Engineer: How does a small helical binder cover a greasy stretch of leucines while accommodating the charged side chains around it? The target is a MerR family transcriptional regulator from Pseudomonadota, possibly just one domain of it.

Target sequence: MDHDGTAPIQGFVVEEQLELTLVELCQACHADEAFVVRWVWEGVLEPSGDTPQNWRFRGDALRRARMAWRLSRDLEIDSAGVALALDLLDELAALRARLERAGGDHGPAAR

Starting binder: SSSSSEESREEKKEIYREMIQVVRRFKSKIEKMKRENEGDEERVRRLNALIRLAEILLEEFREELAEV

The two are predicted to dock like this:
Amino acid sequence: MDHDGTAPIQGFVVEEQLELTLVELCQACHADEAFVVRWVWEGVLEPSGDTPQNWRFRGDALRRARMAWRLSRDLEIDSAGVALALDLLDELAALRARLERAGGDHGPAAR
Amino acid sequence: SSSSSEESREEKKEIYREMIQVVRRFKSKIEKMKRENEGDEERVRRLNALIRLAEILLEEFREELAEV
């Protein structure tokens, strides 16, 4: 053992945290790496890491990538257009979450 | 006073109005991009697709608002 490292943190492995590499993300959403790289450049996706080899995609990144791919394919728009569309969808998702909280109970019909 | 049901309905209406405004602002941004790209027919065609999306969303949200 040539590595001088601190002991690893015992008893805590975050395997259920969905962390995807670039290759894994592309496979999961059936997108070419070139599209994903452009999406990172446009701010559609914000992975950690400095180089594509070190990128790690977490949280909502898979859902965003699948949506970005659908928008690119179905509407034939470039990455700047995809970024604008995803900004729209982000704003709408926040408002829909507020809507569900406001109307979580269906009035008399839901009783 | 005890108008929690009416307050919830009014809150939903306000949220739908906000959703409509968000889509309208998006559509306005795309229309500006069209004017800036007037000579690029392929890009204008793609921007028109985004305008059609926005129009569909506006119709959807206006119908949902009317049902509240």

Analyst: All structures and binding effects here are inferred by computation rather than observed. The binder has 68 residues, so any higher number belongs to the target. Its first helix lays Ile15, Met19, Val22, Val23 and Phe26 along a strip that includes the target's Leu84, Leu88, Leu92, Leu95 and Leu99. Its second helix reaches the target loop at Glu76 and Ile77. Each mutant is compared with the parent sequence, meaning the best binder so far.

Engineer: What happens with glutamate 10 to arginine, valine 23 to alanine, phenylalanine 26 to methionine and serine 28 to alanine?

Analyst: That mutant ranks worse and has no reliable pose. In the parent, Val23 rests on the target's Leu92, and Phe26 on Leu84, Ala85 and Leu88, while Glu10 and Ser28 have no stable partners. Reduced hydrophobic packing is a plausible cause, but no replacement is isolated.

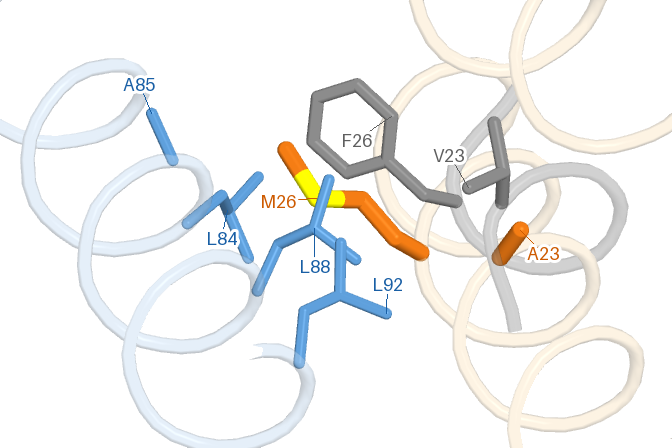
Phenylalanine 26 to methionine and valine 23 to alanine near Leu84, Ala85, Leu88 and Leu92, with old side chains gray, new ones orange and target residues blue. Here and below, any dashes link polar atoms that lie close in one sampled model; the text follows the consensus of the predictions, so the two can differ.

Engineer: And arginine 46 to glycine?

Analyst: It is computed to be favorable and becomes the parent sequence. Arg46 lies against the target's Glu76 and Ile77 and hydrogen-bonds to the Glu76 backbone, whereas glycine only grazes Ile77. Those losses do not explain the gain, though removing a long side chain may let the helix settle against the loop.

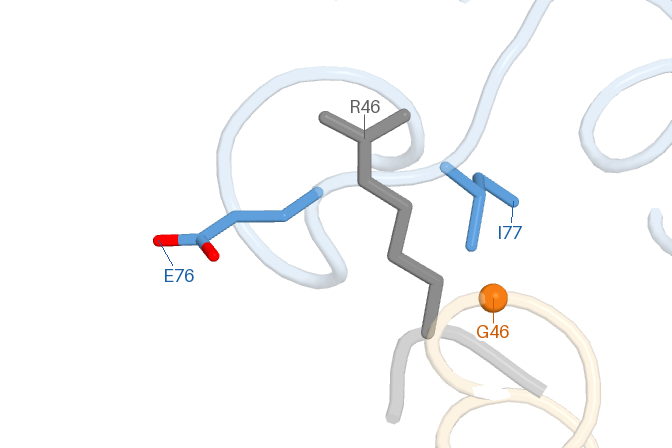
Arginine 46 to glycine beside target Glu76 and Ile77.

Engineer: What about glutamate 18 to alanine?

Analyst: The ranking hardly moves, so the parent stays. Alanine keeps the contact with the target's Leu95 but gives up the salt bridge to Arg98. That ion pair seems to add little, perhaps because water competes for both charges.

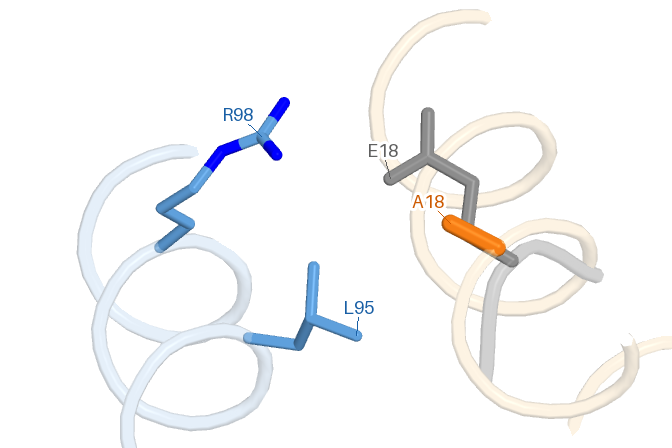
Glutamate 18 to alanine near target Leu95 and Arg98.

Engineer: Suppose we combine glutamate 11 to asparagine, methionine 19 to lysine, phenylalanine 26 to methionine and glutamate 60 to aspartate.

Analyst: The calculation strongly disfavors this, and no dependable pose emerges. In the parent, Glu11 meets the target's Ala102, Phe26 covers Leu84 and Leu88, and Glu60 brushes Arg96. Met19 sits on Leu92, Leu95 and Arg96, where lysine would put a positive charge among leucines and near an arginine. That is a likely liability, though the other replacements may contribute.

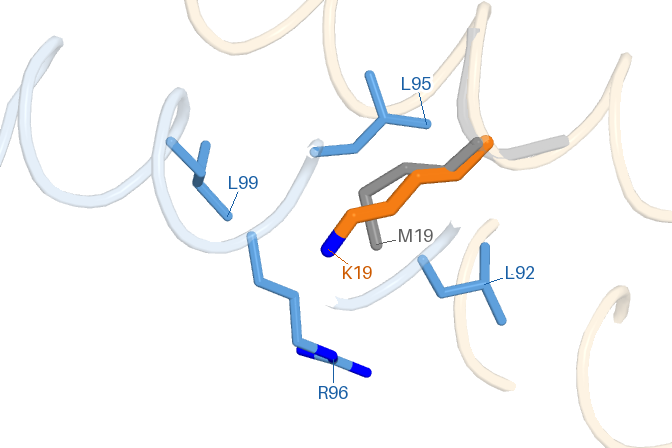
Methionine 19 to lysine, overlaid on the parent pose, with target Leu92, Leu95, Arg96 and Leu99.

Engineer: How does isoleucine 15 to leucine fare?

Analyst: It ranks about level and is not kept. Leucine retains the target's Arg98 and Leu99 but loses Leu95. Either hydrophobic shape appears adequate here.

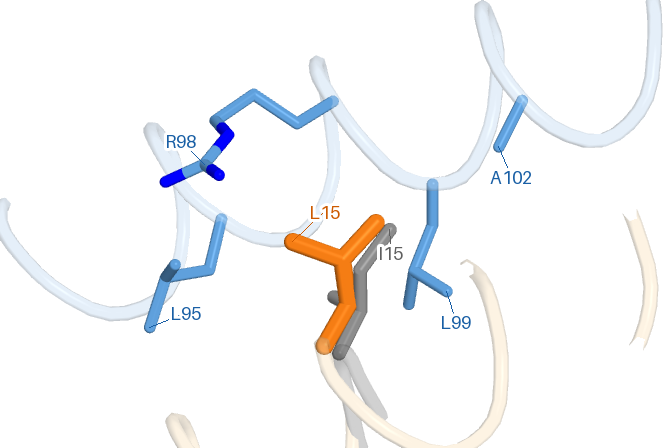
Isoleucine 15 to leucine among target Leu95, Arg98, Leu99 and Ala102.

Engineer: And leucine 50 to methionine?

Analyst: This is computed to be neutral, leaving the parent in place. The side chain trades the target's Leu84 for Ile77, while the binder's Val22 loses Leu92 and Ala49 loses Leu75. A flexible nonpolar chain seems to fit without offering an advantage.

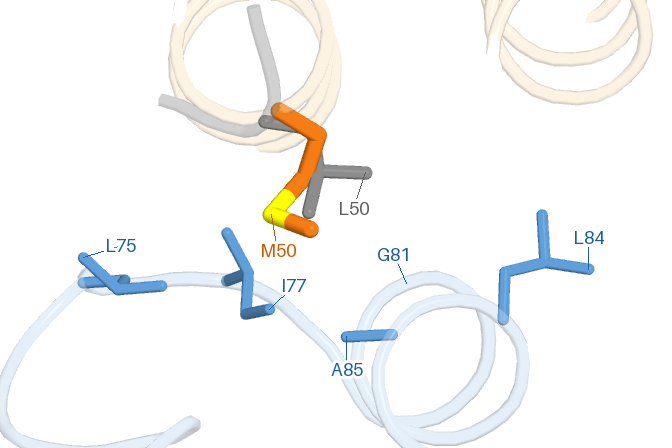
Leucine 50 to methionine with target Leu75, Ile77, Gly81, Leu84 and Ala85.

Engineer: What does glutamate 11 to leucine do?

Analyst: The calculation has no real preference, so glutamate stays. Both side chains lie against the target's Ala102, and Val22 loses Leu92 in the mutant. Extra hydrophobicity at this edge brings no apparent benefit.

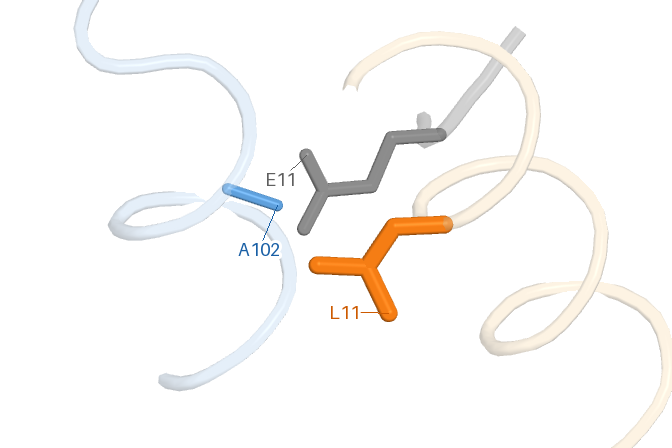
Glutamate 11 to leucine next to target Ala102.

Engineer: Consider glutamate 11 to aspartate, glutamate 18 to histidine, valine 23 to alanine and leucine 50 to arginine.

Analyst: Together they rank far worse, with no trustworthy pose. The parent uses these positions to reach the target's Ala102, Leu95 and Arg98, Leu92, and Leu84, respectively. Since positions 11 and 18 each tolerate another replacement, suspicion falls on shrinking Val23 and putting a charge in Leu50's nonpolar surroundings, but neither is tested alone.

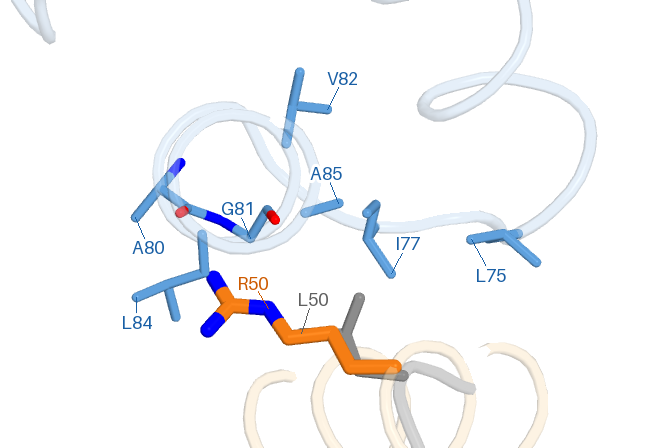
Leucine 50 to arginine, superimposed on the parent pose, near target Leu75, Ile77, Gly81 and Leu84.

Engineer: What of serine 3 to glycine, serine 8 to threonine, methionine 33 to leucine and leucine 53 to isoleucine?

Analyst: The ranking is essentially unchanged, and none is carried forward. Position 3 stays unengaged, Thr8 loses serine's hydrogen bond to the target's Ala102 backbone, Leu33 keeps Leu84, and position 53 brushes Leu75 instead of Ala85. The binder's Lys29 and Ile30 gain packing on Leu84, but Lys12 loses Gly103, Val22 loses Leu92, and Glu42 approaches the similarly charged Glu76. These shifts may cancel out.

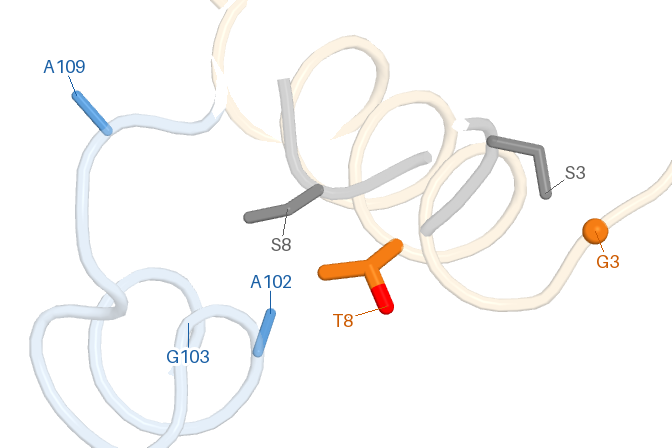
Serine 8 to threonine and serine 3 to glycine, with target Ala102, Gly103 and Ala109.

Engineer: And serine 4 to tyrosine, serine 8 to threonine, isoleucine 30 to alanine and leucine 47 to tyrosine?

Analyst: This mutant is favored by the calculation, and the parent sequence takes on all four. Leu47 has no steady partner, but Tyr47 lies on the target's Gly81 and hydrogen-bonds to its backbone and to Asp78. Glycine leaves room for a ring, and the hydroxyl suits the polar groups nearby. Tyr4 makes no lasting contact, Thr8 again loses the Ala102 hydrogen bond, and position 30 still just grazes Leu84. Elsewhere, Lys29 gains Leu84 and Arg43 gains Asp78, while Val22 loses Leu92 and Ala49 loses Leu75. Tyr47 is a plausible contributor, but the credit belongs to the set.

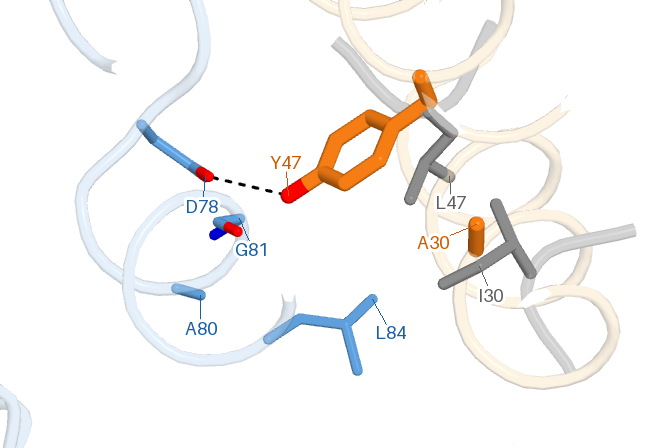
Leucine 47 to tyrosine and isoleucine 30 to alanine near target Asp78, Ala80, Gly81 and Leu84.

Engineer: How about valine 22 to leucine, arginine 25 to asparagine, phenylalanine 26 to leucine and glutamate 42 to arginine?

Analyst: The combination is computed to be strongly unfavorable. Asn25 loses arginine's salt bridge to the target's Glu91, and Leu26 meets Leu84 and Leu88 with a smaller surface than the ring offers. Leu22 adds Leu95 to its Glu91 contact, and Arg42 removes a like-charge pairing with Glu76, though it scarcely reaches that residue. The lost bridge or ring may outweigh those apparent gains.

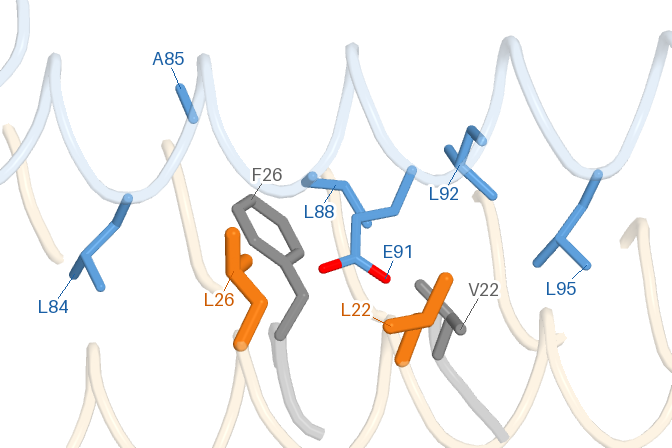
Valine 22 to leucine and phenylalanine 26 to leucine along target Leu84, Leu88, Glu91, Leu92 and Leu95.

Engineer: What happens with alanine 49 to asparagine?

Analyst: It ranks better and joins the parent sequence. Alanine only skims the target's Leu75, while asparagine nestles against it and hydrogen-bonds to its backbone. A short amide seems well suited to reaching that main chain.

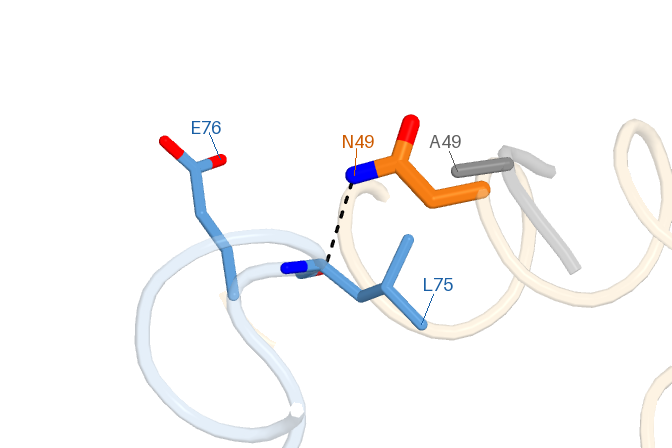
Alanine 49 to asparagine beside target Leu75 and Glu76.

Engineer: And asparagine 49 to tyrosine?

Analyst: The calculation disfavors it, so asparagine stays. Tyrosine still contacts the target's Leu75 but loses the backbone hydrogen bond. The binder's Met33 gains Ala80, and Glu42 moves close to the acidic Glu76. Alongside the alanine result, this suggests that a well-placed hydrogen bond matters more here than bulk.

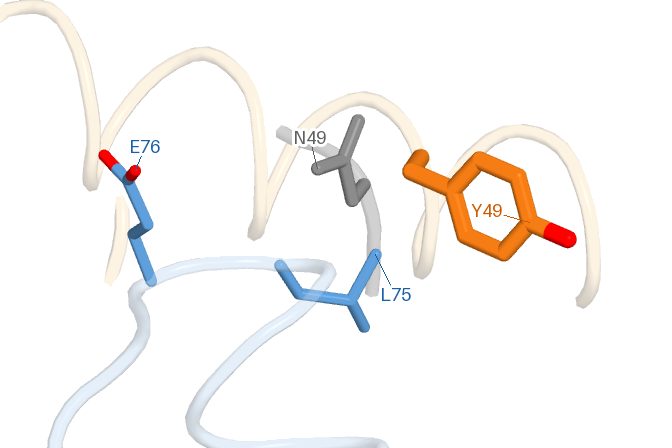
Asparagine 49 to tyrosine beside target Leu75 and Glu76.

Engineer: What about reversing a charge, with arginine 45 to glutamate?

Analyst: It ranks much the same and is not adopted. Arg45 forms a salt bridge with the target's Glu76, whereas glutamate has no steady partner. This bridge also looks dispensable.

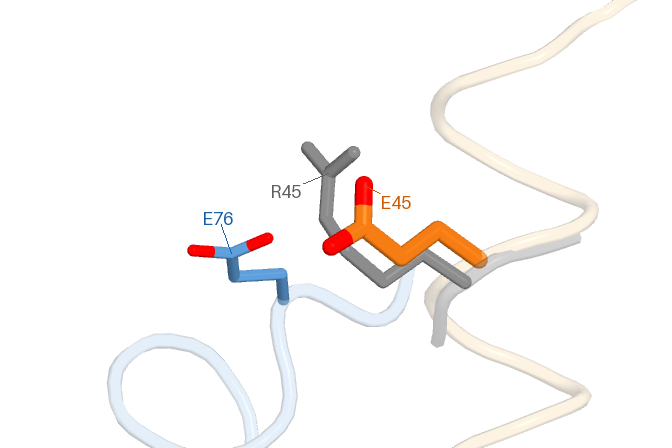
Arginine 45 to glutamate near target Glu76.

Engineer: And tyrosine 4 to leucine?

Analyst: That is computed to be neutral, and the parent stands. In the current parent, Tyr4 just brushes the target's Asp105 and His106, and leucine makes no stable contact. The ring probably contributes little.

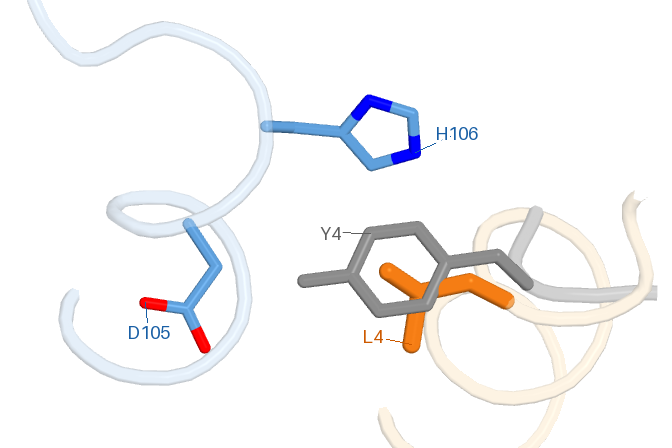
Tyrosine 4 to leucine with target Asp105 and His106.

Engineer: How does glutamate 38 to proline do?

Analyst: The calculation neither favors nor disfavors it, so it is left out. Neither residue engages the target from this binder loop, although Met33 gains Ala80. The loop appears to tolerate proline's restricted backbone.

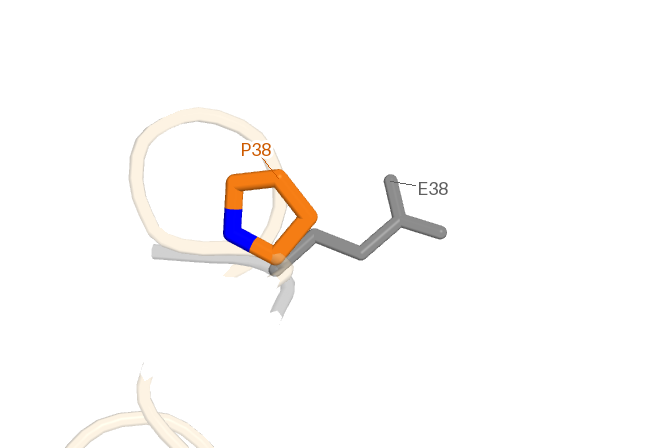
Glutamate 38 to proline, with no target residue close enough to show.

Engineer: Take tyrosine 4 to phenylalanine, valine 23 to glutamate, glutamate 42 to arginine and arginine 43 to histidine.

Analyst: This mutant ranks worse. Glu23 gives up valine's packing on the target's Leu92 and only grazes Leu88, and His43 loses arginine's salt bridge to Asp78. Phe4 has no steady partner, position 42 remains marginal to Glu76, and Met33 gains Ala80. A carboxylate facing leucines and the lost bridge are both plausible costs.

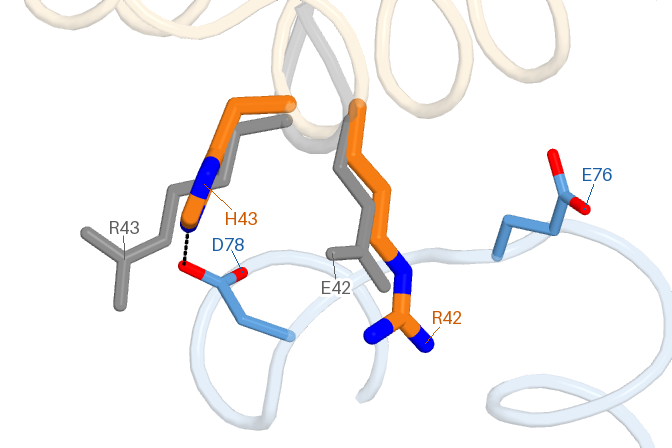
Arginine 43 to histidine and glutamate 42 to arginine near target Glu76 and Asp78.

Engineer: What about threonine 8 to tyrosine, methionine 19 to tryptophan, alanine 30 to tyrosine and arginine 43 to tyrosine?

Analyst: The calculation disfavors them by a wide margin. Each ring touches more of the target: Tyr8 covers Ala102 and Gly103, Trp19 adds Arg96 and Leu99, Tyr30 lies on Leu84 and Leu88, and Tyr43 swaps the Asp78 salt bridge for packing along Glu76, Ile77 and Asp78. But the pose shifts, Asn49 loses Leu75 and its backbone hydrogen bond, and Leu50 loses Ile77. The combined bulk may pry the binder away from these contacts.

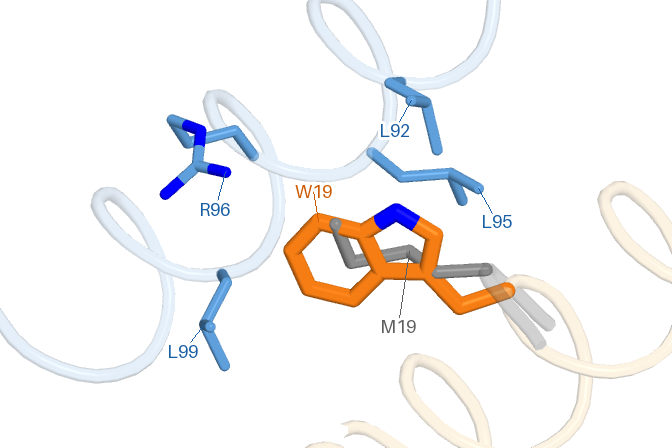
Methionine 19 to tryptophan against target Leu92, Leu95, Arg96 and Leu99.

Engineer: Which design comes out best overall?

Analyst: The one that acquires Asn49, on top of Tyr4, Thr8, Ala30, Gly46 and Tyr47. It ranks far better than the start, and its predicted interface is confident.

Final binder: SSSYSEETREEKKEIYREMIQVVRRFKSKAEKMKRENEGDEERVRGYNNLIRLAEILLEEFREELAEV

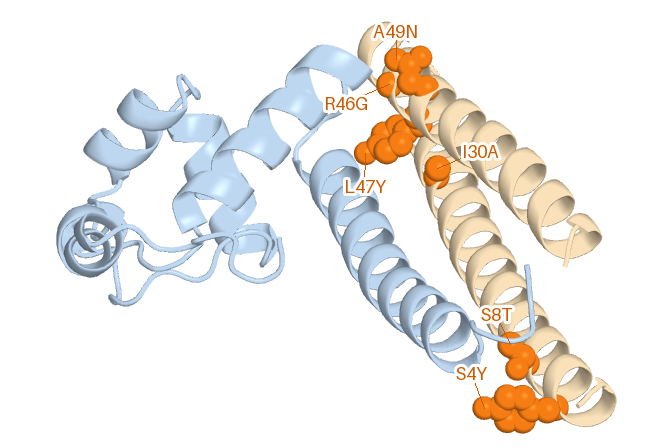
The whole final complex, with the target pale blue, the binder pale orange and side chains that differ from the start as orange spheres.

Engineer: So what does this target want from a binder?

Analyst: The predictions favor a nonpolar face along its leucine strip: an aliphatic residue at binder position 15, Met19, Val23 and the Phe26 ring, supported by Phe61 on Leu92 and by leucine or methionine at 50. Around the target loop, they favor glycine over arginine at 46, asparagine at 49 for the Leu75 backbone, and a set of replacements that includes Tyr47 reaching Asp78 and Gly81. The binder's Arg25 and Arg43 may be worth keeping opposite Glu91 and Asp78, while the salt bridges from Glu18 and Arg45 each appear optional.

They argue against tyrosine at 49, charges at 19, 23 or 50, shrinking Val23 or Phe26, and adding several bulky rings at once. Apart from the result at 49, those warnings come from combined replacements, so the cost of each one alone remains uncertain.